A nanobody against an S4 domain-containing protein from Candidatus Cloacimonadota

An aspartate on a target loop was the most distinctive residue of this site, ringed in the starting model by aromatic and charged side chains of the nanobody. The target was an RNA-binding S4 domain-containing protein from Candidatus Cloacimonadota, or possibly one domain of it. All structures were modeled, and the effects on binding are predictions that have not been tested by experiment.

Target sequence: MRLDLFLKKIRIVKTRAKSKTLCKRELVSLNDVKAKPGKNIKLGDIIRIDFGKRILVIEVTEIPPGNVLKPEASSYYNVIKDESVNII

Starting nanobody (VHH): QVQLQESGGGLVQPGGSLRLSCAASGTSVKYNAMGWYRQAPGKERELVASIGISGTIKYAESVEGRFTISRDNVKNTLYLQMNSLKPEDTAMYYCRDWTTESWGQGTQVTVSS

This is the structural model for those sequences.
Amino acid sequence: MRLDLFLKKIRIVKTRAKSKTLCKRELVSLNDVKAKPGKNIKLGDIIRIDFGKRILVIEVTEIPPGNVLKPEASSYYNVIKDESVNII
Amino acid sequence: QVQLQESGGGLVQPGGSLRLSCAASGTSVKYNAMGWYRQAPGKERELVASIGISGTIKYAESVEGRFTISRDNVKNTLYLQMNSLKPEDTAMYYCRDWTTESWGQGTQVTVSS
């Protein structure tokens, strides 16, 4: 599964277009390497997303076979770090 | 302050073994997502082995079956046992803690006849 689609399916980002934009701006890393939106996700991968005011680091625990229901989205990853940054 | 200190690198012949250690302070290896990276000259840094916060272990395909990641929660130390070493394993090896976003300084592994 592509990285950009995965982030949308697990509801980390609202749209695939936003996912692609974050990747192209080098705000997404896969195993500490800046990741292209088309990179394939594997189990155990570490994804770091810089939302500017929020840093999210997750571990991939399951790759969705299809559409993901909103209440089940968090079952596909573990949160390693979720840090809010207050910019004055 | 979080610090990660690698040790156990050195010069070894092909087919040999080394055990790398990463002693942690200011954090706990038991509860953190941690791993080992390596970087050979002129190459990008690559993930070699990882242990997730749930204890899930993953290896790079190039080292699977030869390397073993482990941790000692009493000594607060992460290990990489490297067996059947090849010249291609020659690199600087780094300890990574994703939970604290910390890196070690690295330990050199050189595999040559």
């Amino acid at each position: 599964m592509r990285l950009d689609l995965f982030l949308k399916k697990i509801r980390i980002v609202k749209t695939r277009a936003k996912s692609k934009t974050l990747c192209k701006r080098e705000l997404v890393s896969l195993n500490d390497v800046k990741a292209k939106p088309g990179k394939n996700i594997k189990l155990g991968d570490i994804i770091r997303i810089d939302f500017g005011k929020r840093i999210l680091v997750i571990e991939v625990t399951e790759i969705p076979p299809g559409n993901v229901l909103k209440p089940e989205a968090s079952s596909y990853y573990n949160v390693i770090k979720d840090e809010s940054v207050n910019i004055i | 302050q979080v610090q990660l200190q690698e040790s156990g690198g050195g010069l070894v012949q092909p087919g040999g073994s080394l055990r790398l250690s990463c002693a942690a302070s200011g954090t706990s290896v038991k509860y953190n997502a941690m791993g080992w990276y390596r970087q050979a000259p002129g190459k990008e840094r690559e993930l070699v082995a990882s242990i997730g916060i749930s204890g899930t272990i993953k290896y790079a395909e190039s080292v699977e079956g030869r390397f073993t990641i482990s941790r000692d929660n009493v000594k607060n130390t992460l290990y990489l046992q490297m067996n059947s070493l090849k010249p291609e394993d020659t690199a600087m090896y780094y300890c990574r803690d994703w939970t604290t976003e910390s890196w070690g300084q690295g330990t050199q592994v050189t595999v040559s006849s």

Numbering is sequential along each chain and follows no antibody scheme. The aspartate, target D32, formed a salt bridge with binder R96, accepted hydrogen bonds from binder Y37 and W98, and lay against binder W103. Framework residues Y37 and L47 covered the neighboring target N31. Along the target's strands, CDR3 placed W98 against I46 and paired E101 with R48 and K81. A33 in CDR1 rested on target I80, while I53 in CDR2 met target N78 and K58 met target L43 and G44.

Every replacement below was in the binder. Each mutant was built on and compared with the template, meaning the best design up to that point.

The mutant A33G, K58Y, R96F ranked far lower than the starting design. It could not be placed reliably on the target, so its contacts were unknown. Glycine removed the methyl group that had touched target I80, tyrosine put a ring beside target L43 and G44, and phenylalanine could not form the salt bridge to target D32. Losing that charge pair was a plausible cause, although the replacements were not separated.

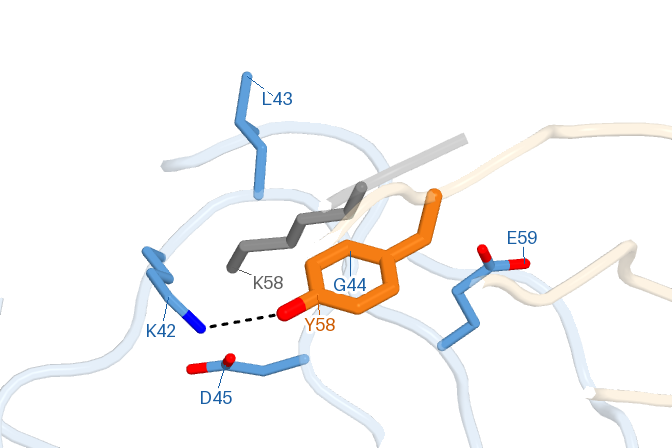
K58Y near target K42, L43, G44, D45 and E59, with the old side chain in gray, the new one in orange and target residues in blue. These views use one predicted model apiece and draw its polar contacts as dashes; the text counts only contacts that most of the models share.

T56A in CDR2 left computed binding about the same. Threonine had only grazed target E59, and alanine did likewise, suggesting that the hydroxyl group contributed little. The template was unchanged.

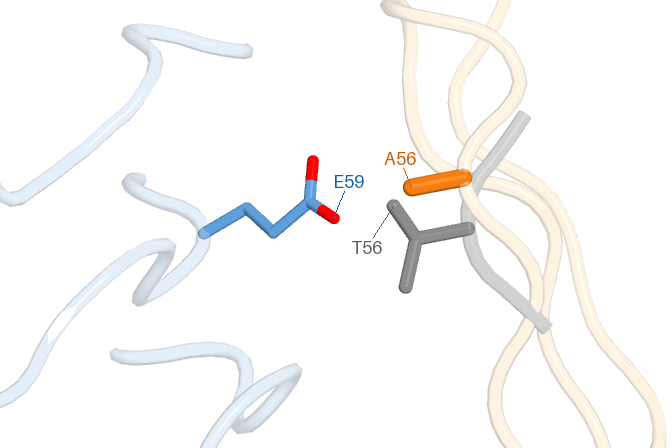
T56A beside target E59.

With S54K, T56L and T99Q, computed binding went up, and this mutant became the template. In CDR2, K54 settled against target N78, which serine had scarcely reached, while L56 made only light contact with target G44, E59 and V60. In CDR3, Q99 lay against target I80 and hydrogen-bonded to its backbone, where threonine had been marginal. Binder E101 also gained packing with target R48. Longer side chains may have bridged gaps at the edge of the interface, but no single replacement could be credited.

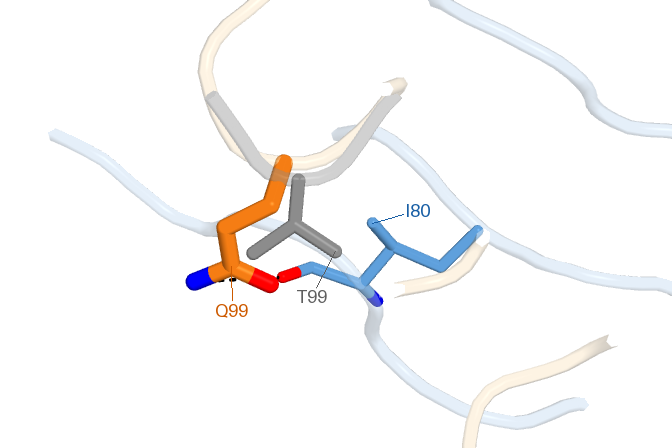
T99Q beside target I80.

The predicted effect of W98V with E101V was strongly negative, and no dependable pose emerged. In the template, W98 covered target I46 and I80 and hydrogen-bonded to D32, while E101 neutralized target R48 and K81. Small, uncharged valine was poorly suited to either job, and either loss could have mattered.

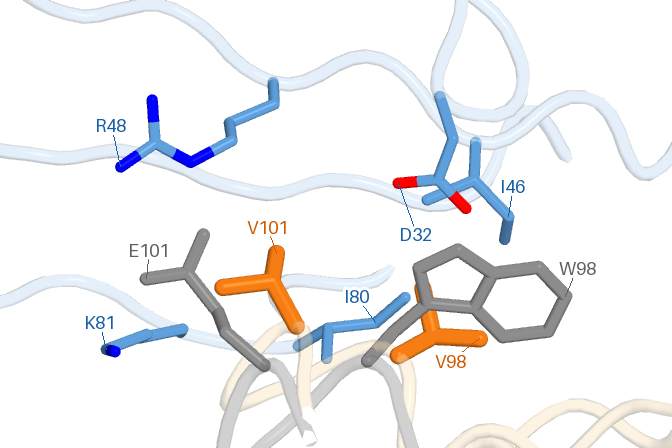
W98V and E101V laid onto the template's pose, with target D32, I46, R48, I80 and K81.

I53Q, W98M and Q99S together ranked much lower. The model left the nanobody's position uncertain. Glutamine made the contact with target N78 more polar, methionine lacked the flat ring that had covered target I46 and I80, and serine was probably too short to reach the backbone of I80 as Q99 had.

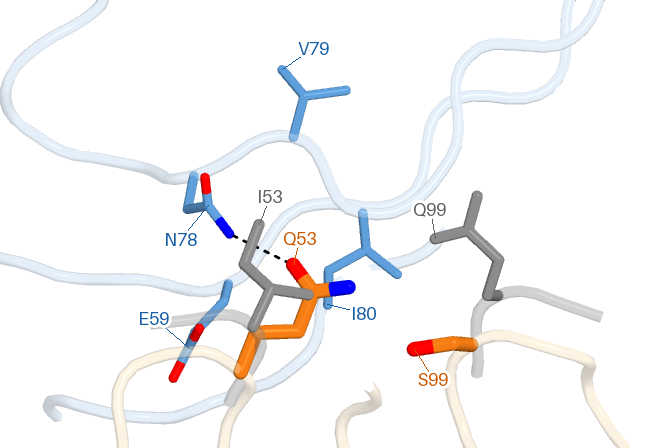
I53Q and Q99S near target E59, N78, V79 and I80.

Computed binding went down for I53R, K54A and W98F. R53 traded the contact with target N78 for packing against I80 and a hydrogen bond to the backbone of V79, and binder L56 gained contact with target G44. However, A54 only brushed target N78, and F98 kept target I46 while losing I80 and the hydrogen bond to D32. The new contacts apparently did not make up for those given away.

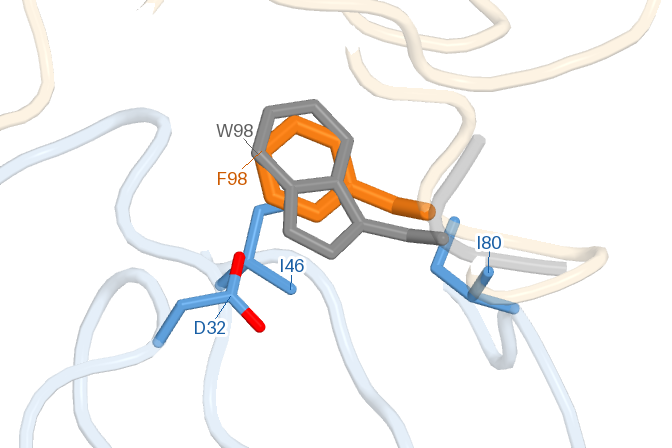
W98F with target D32, I46 and I80.

The pair I53W and L56N had a large negative predicted effect. No well-defined complex was obtained. Tryptophan may have been too bulky for the space isoleucine occupied beside target N78, while asparagine changed a residue with only faint contacts to target G44, E59 and V60. Crowding at position 53 therefore seemed the likelier explanation, though it was not tested alone.

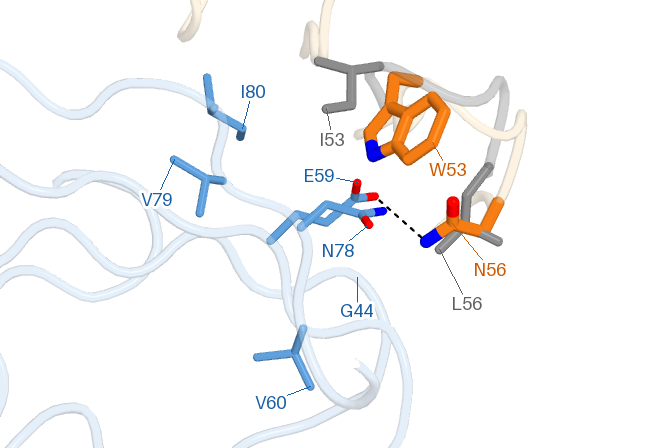
I53W and L56N near target G44, E59, V60, N78, V79 and I80.

K30S, L56T and W98F ranked about level with the template, which was retained. Position 30 in CDR1 had no steady contact before or after, and T56 merely skimmed target E59. This time F98 covered both target I46 and I80. The hydrogen bond from position 98 to target D32 disappeared, as did the one from binder Q99 to the I80 backbone, which suggested that neither was essential. Phenylalanine was thus acceptable at 98, and the earlier drop with it may have come from the accompanying CDR2 replacements.

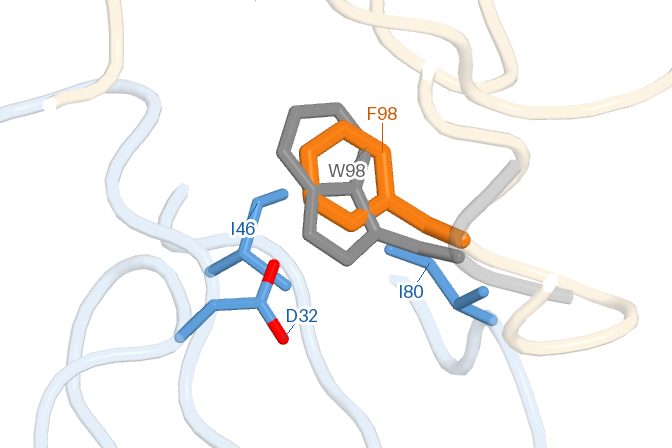
W98F alongside target D32, I46 and I80.

For K54Y, L56K and R96Y, computed binding fell sharply. With no trustworthy pose, only the old contacts offered clues. Tyrosine at 54 replaced the lysine lying against target N78, and lysine added a charge at the lightly engaged position 56. Tyrosine at 96 removed the positive partner of target D32, as phenylalanine had earlier.

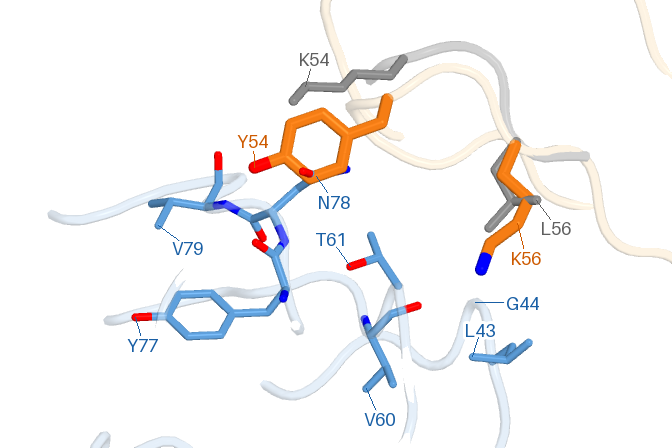
L56K and K54Y laid onto the template's pose, with target L43, G44, V60, T61, Y77, N78 and V79.

Combining R96Y with W98K also ranked far lower, and the binding mode was unresolved. The mutant effectively exchanged the places of a positive charge and an aromatic ring in CDR3. The two did not appear interchangeable, probably because position 96 faced acidic target D32, whereas 98 lay over hydrophobic target I46 and I80.

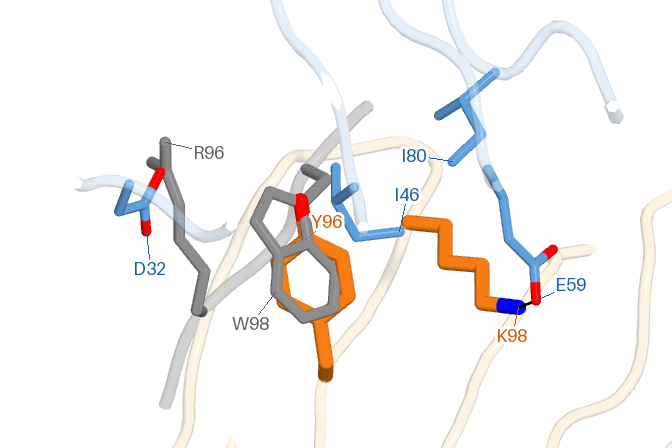
W98K and R96Y near target D32, I46, E59 and I80.

The predicted effect of K54N, L56H and K58R, all in CDR2, was strongly negative. The nanobody found no convincing position. In the template, K58 lay against target G44 and formed a salt bridge with D45. Arginine preserved the charge, but its broader tip may have fitted poorly. Shortening the side chain beside target N78 or introducing a ring at 56 could equally have contributed.

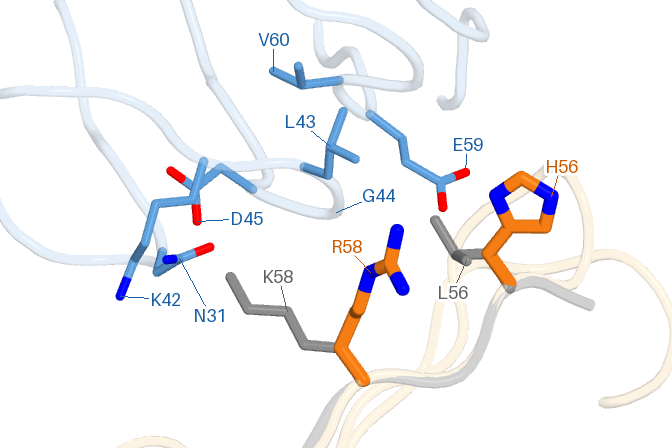
K58R and L56H laid onto the template's pose, with target N31, K42, L43, G44, D45, E59 and V60.

Y31N and N32K in CDR1 ranked higher and were carried forward in a new template. Neither binder position touched the target steadily before or after. Elsewhere, binder I53 moved its packing from target N78 to I80 and gained a backbone hydrogen bond with target E59, while binder K54 loosened from N78 and binder Q99 lost its bond to the I80 backbone. Direct contacts did not explain the gain, which may have come from a change in how the loops sat.

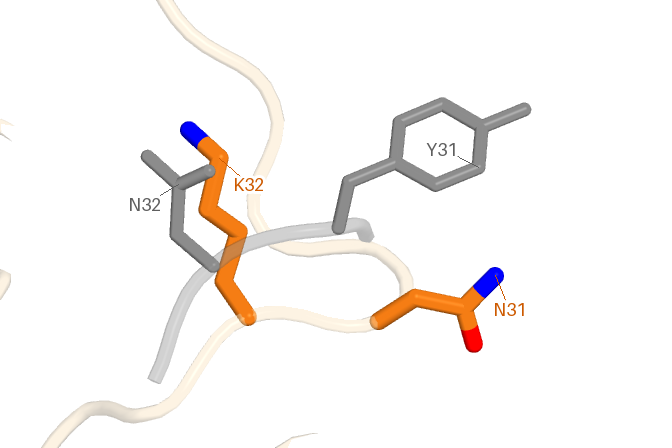
Y31N and N32K, with no target residue close enough to be drawn.

Computed binding dropped steeply with G52S, K54R and E101Y, and the complex could not be modeled with confidence. Binder G52 and K54 had been only loosely in touch with target E59 and N78, respectively, although a side chain at 52 could have disturbed CDR2. The clearer loss was the carboxylate of E101, since tyrosine could not form its salt bridges to target R48 and K81.

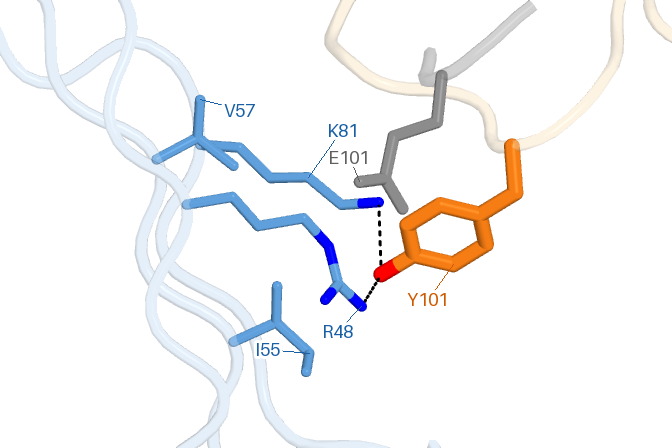
E101Y near target R48, I55, V57 and K81.

The mutant L56I, R96K ranked far below the template. K96 still formed a salt bridge with target D32. I56 lay against target T61, whereas leucine had hovered near target L43, G44, E59 and V60, and binder K58 lost its packing with G44. These shifts did not readily explain so large a drop. Branching close to the backbone may have displaced CDR2, or lysine may have been a poor substitute for arginine's flat, hydrogen-bonding head.

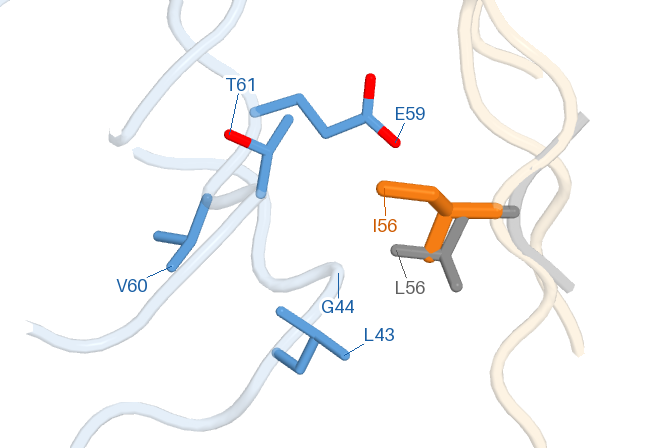
L56I near target L43, G44, E59, V60 and T61.

I53Y, K58L and W98M had a strongly negative predicted effect, leaving no reliable model of the interface. Tyrosine enlarged the residue that sat against target I80, leucine removed the charge paired with target D45, and methionine again took the ring away from target I46 and I80. Any of these could have been responsible.

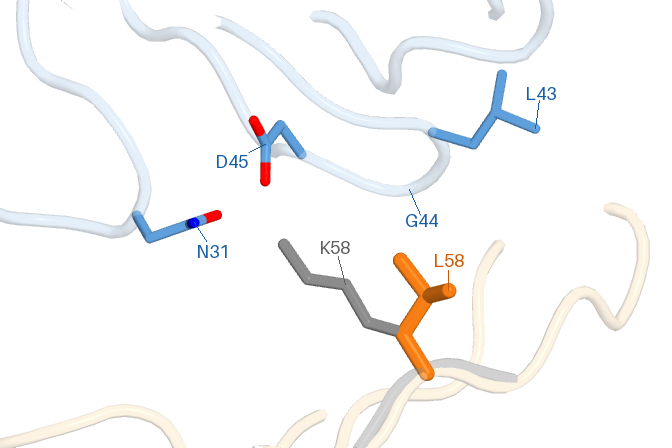
K58L laid onto the template's pose, with target N31, L43, G44 and D45.

With W98Y alone, computed binding went up, and the mutant became the template. Tyrosine kept the packing against target I46 and I80 without tryptophan's hydrogen bond to D32, and binder L56 gained a firmer contact with target G44. This supported the idea that aromatic cover mattered more here than the hydrogen bond. The smaller ring may have let the surfaces settle together more closely.

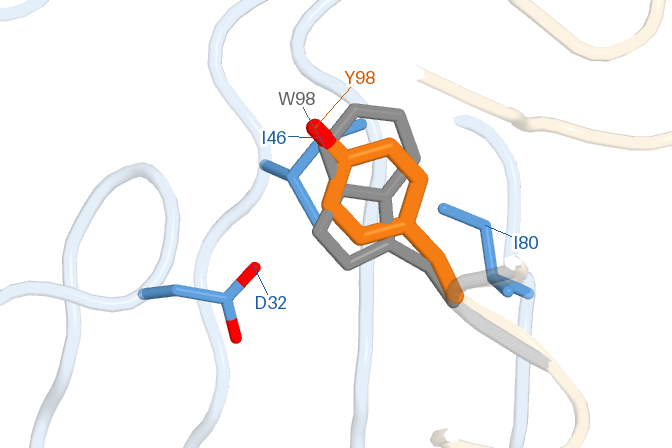
W98Y with target D32, I46 and I80.

I53L made no appreciable difference to the ranking, so isoleucine stayed. Leucine preserved the backbone hydrogen bond with target E59 and the packing against I80, and it also reached N78. An aliphatic side chain of the same size seemed to serve equally well, with no evident benefit from the added contact.

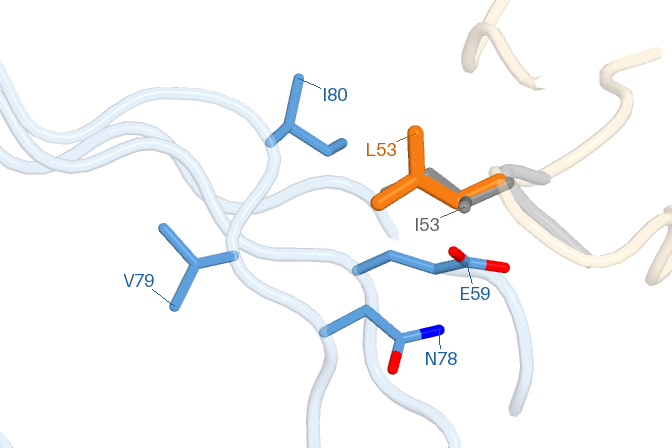
I53L near target E59, N78, V79 and I80.

For N31D, K54S and Y98M, the predicted effect was large and negative. The nanobody's placement was again uncertain. Binder N31 had made no steady contact and K54 had only grazed target N78, whereas Y98 had covered target I46 and I80. Loss of the ring was the most direct explanation, but indirect effects of the other replacements, including the new charge in CDR1, could not be excluded.

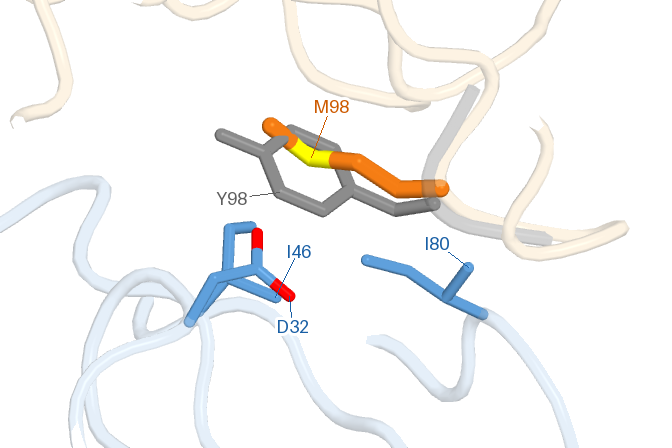
Y98M with target D32, I46 and I80.

A33P ranked lower than the template. Proline still rested on target I80, and binder Q99 gained packing there, but binder E101 lost its packing with target K81. Proline restricts the backbone and lacks an amide hydrogen, so it may have strained the end of CDR1 and shifted the neighboring CDR3.

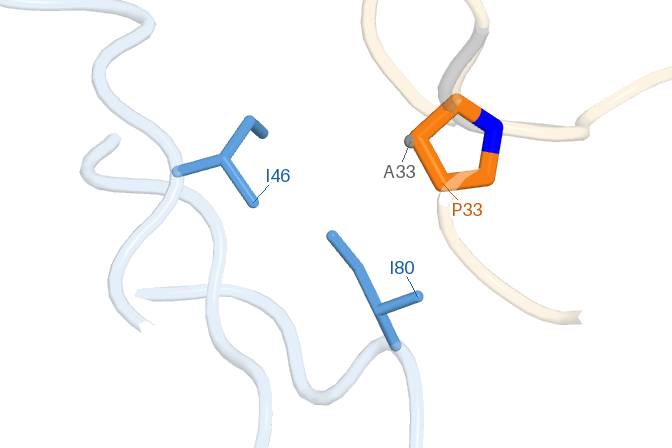
A33P beside target I46 and I80.

The best design overall was the template established by W98Y, which carried Y31N, N32K, S54K, T56L, W98Y and T99Q. It ranked far higher than the starting nanobody, and its interface was predicted with confidence.

Final nanobody: QVQLQESGGGLVQPGGSLRLSCAASGTSVKNKAMGWYRQAPGKERELVASIGIKGLIKYAESVEGRFTISRDNVKNTLYLQMNSLKPEDTAMYYCRDYQTESWGQGTQVTVSS

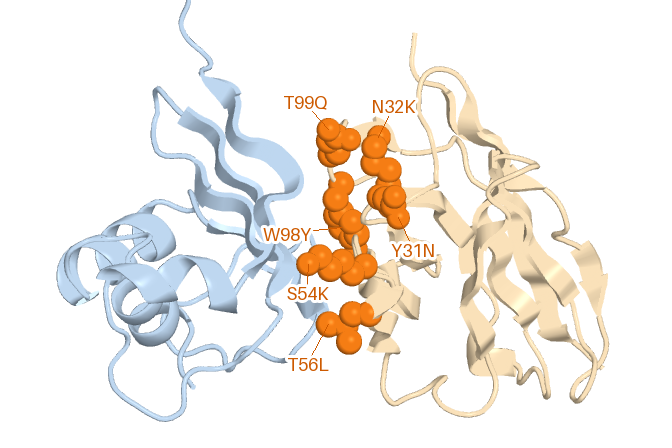
The whole final complex, with the target in pale blue, the binder in pale orange and side chains that differ from the start as orange spheres.

The predictions favored a binder that matched the target's charges around a hydrophobic patch. Binder R96 paired with target D32, supported by framework Y37 and W103, while Y37 and L47 covered target N31. Binder K58 paired with target D45, and binder E101 with target R48 and K81. Every mutant that altered R96, K58 or E101 ranked far lower, even with the charge conserved, although each also carried other replacements.

Over target I46 and I80, the models favored an aromatic ring at binder position 98, with tyrosine preferred and phenylalanine tolerated. Target I80 was also served by a small alanine at 33 and by isoleucine or leucine at 53, whose backbone bonded to target E59. At the edges of the final interface, binder L56 lay against target L43 and G44, and binder Q99 made a backbone hydrogen bond with target K81, though neither was shown to help alone. The predictions argued against proline at 33 and, less directly because the replacements came in groups, against non-aromatic residues at 98, large rings at 53 and disturbance of the salt bridges.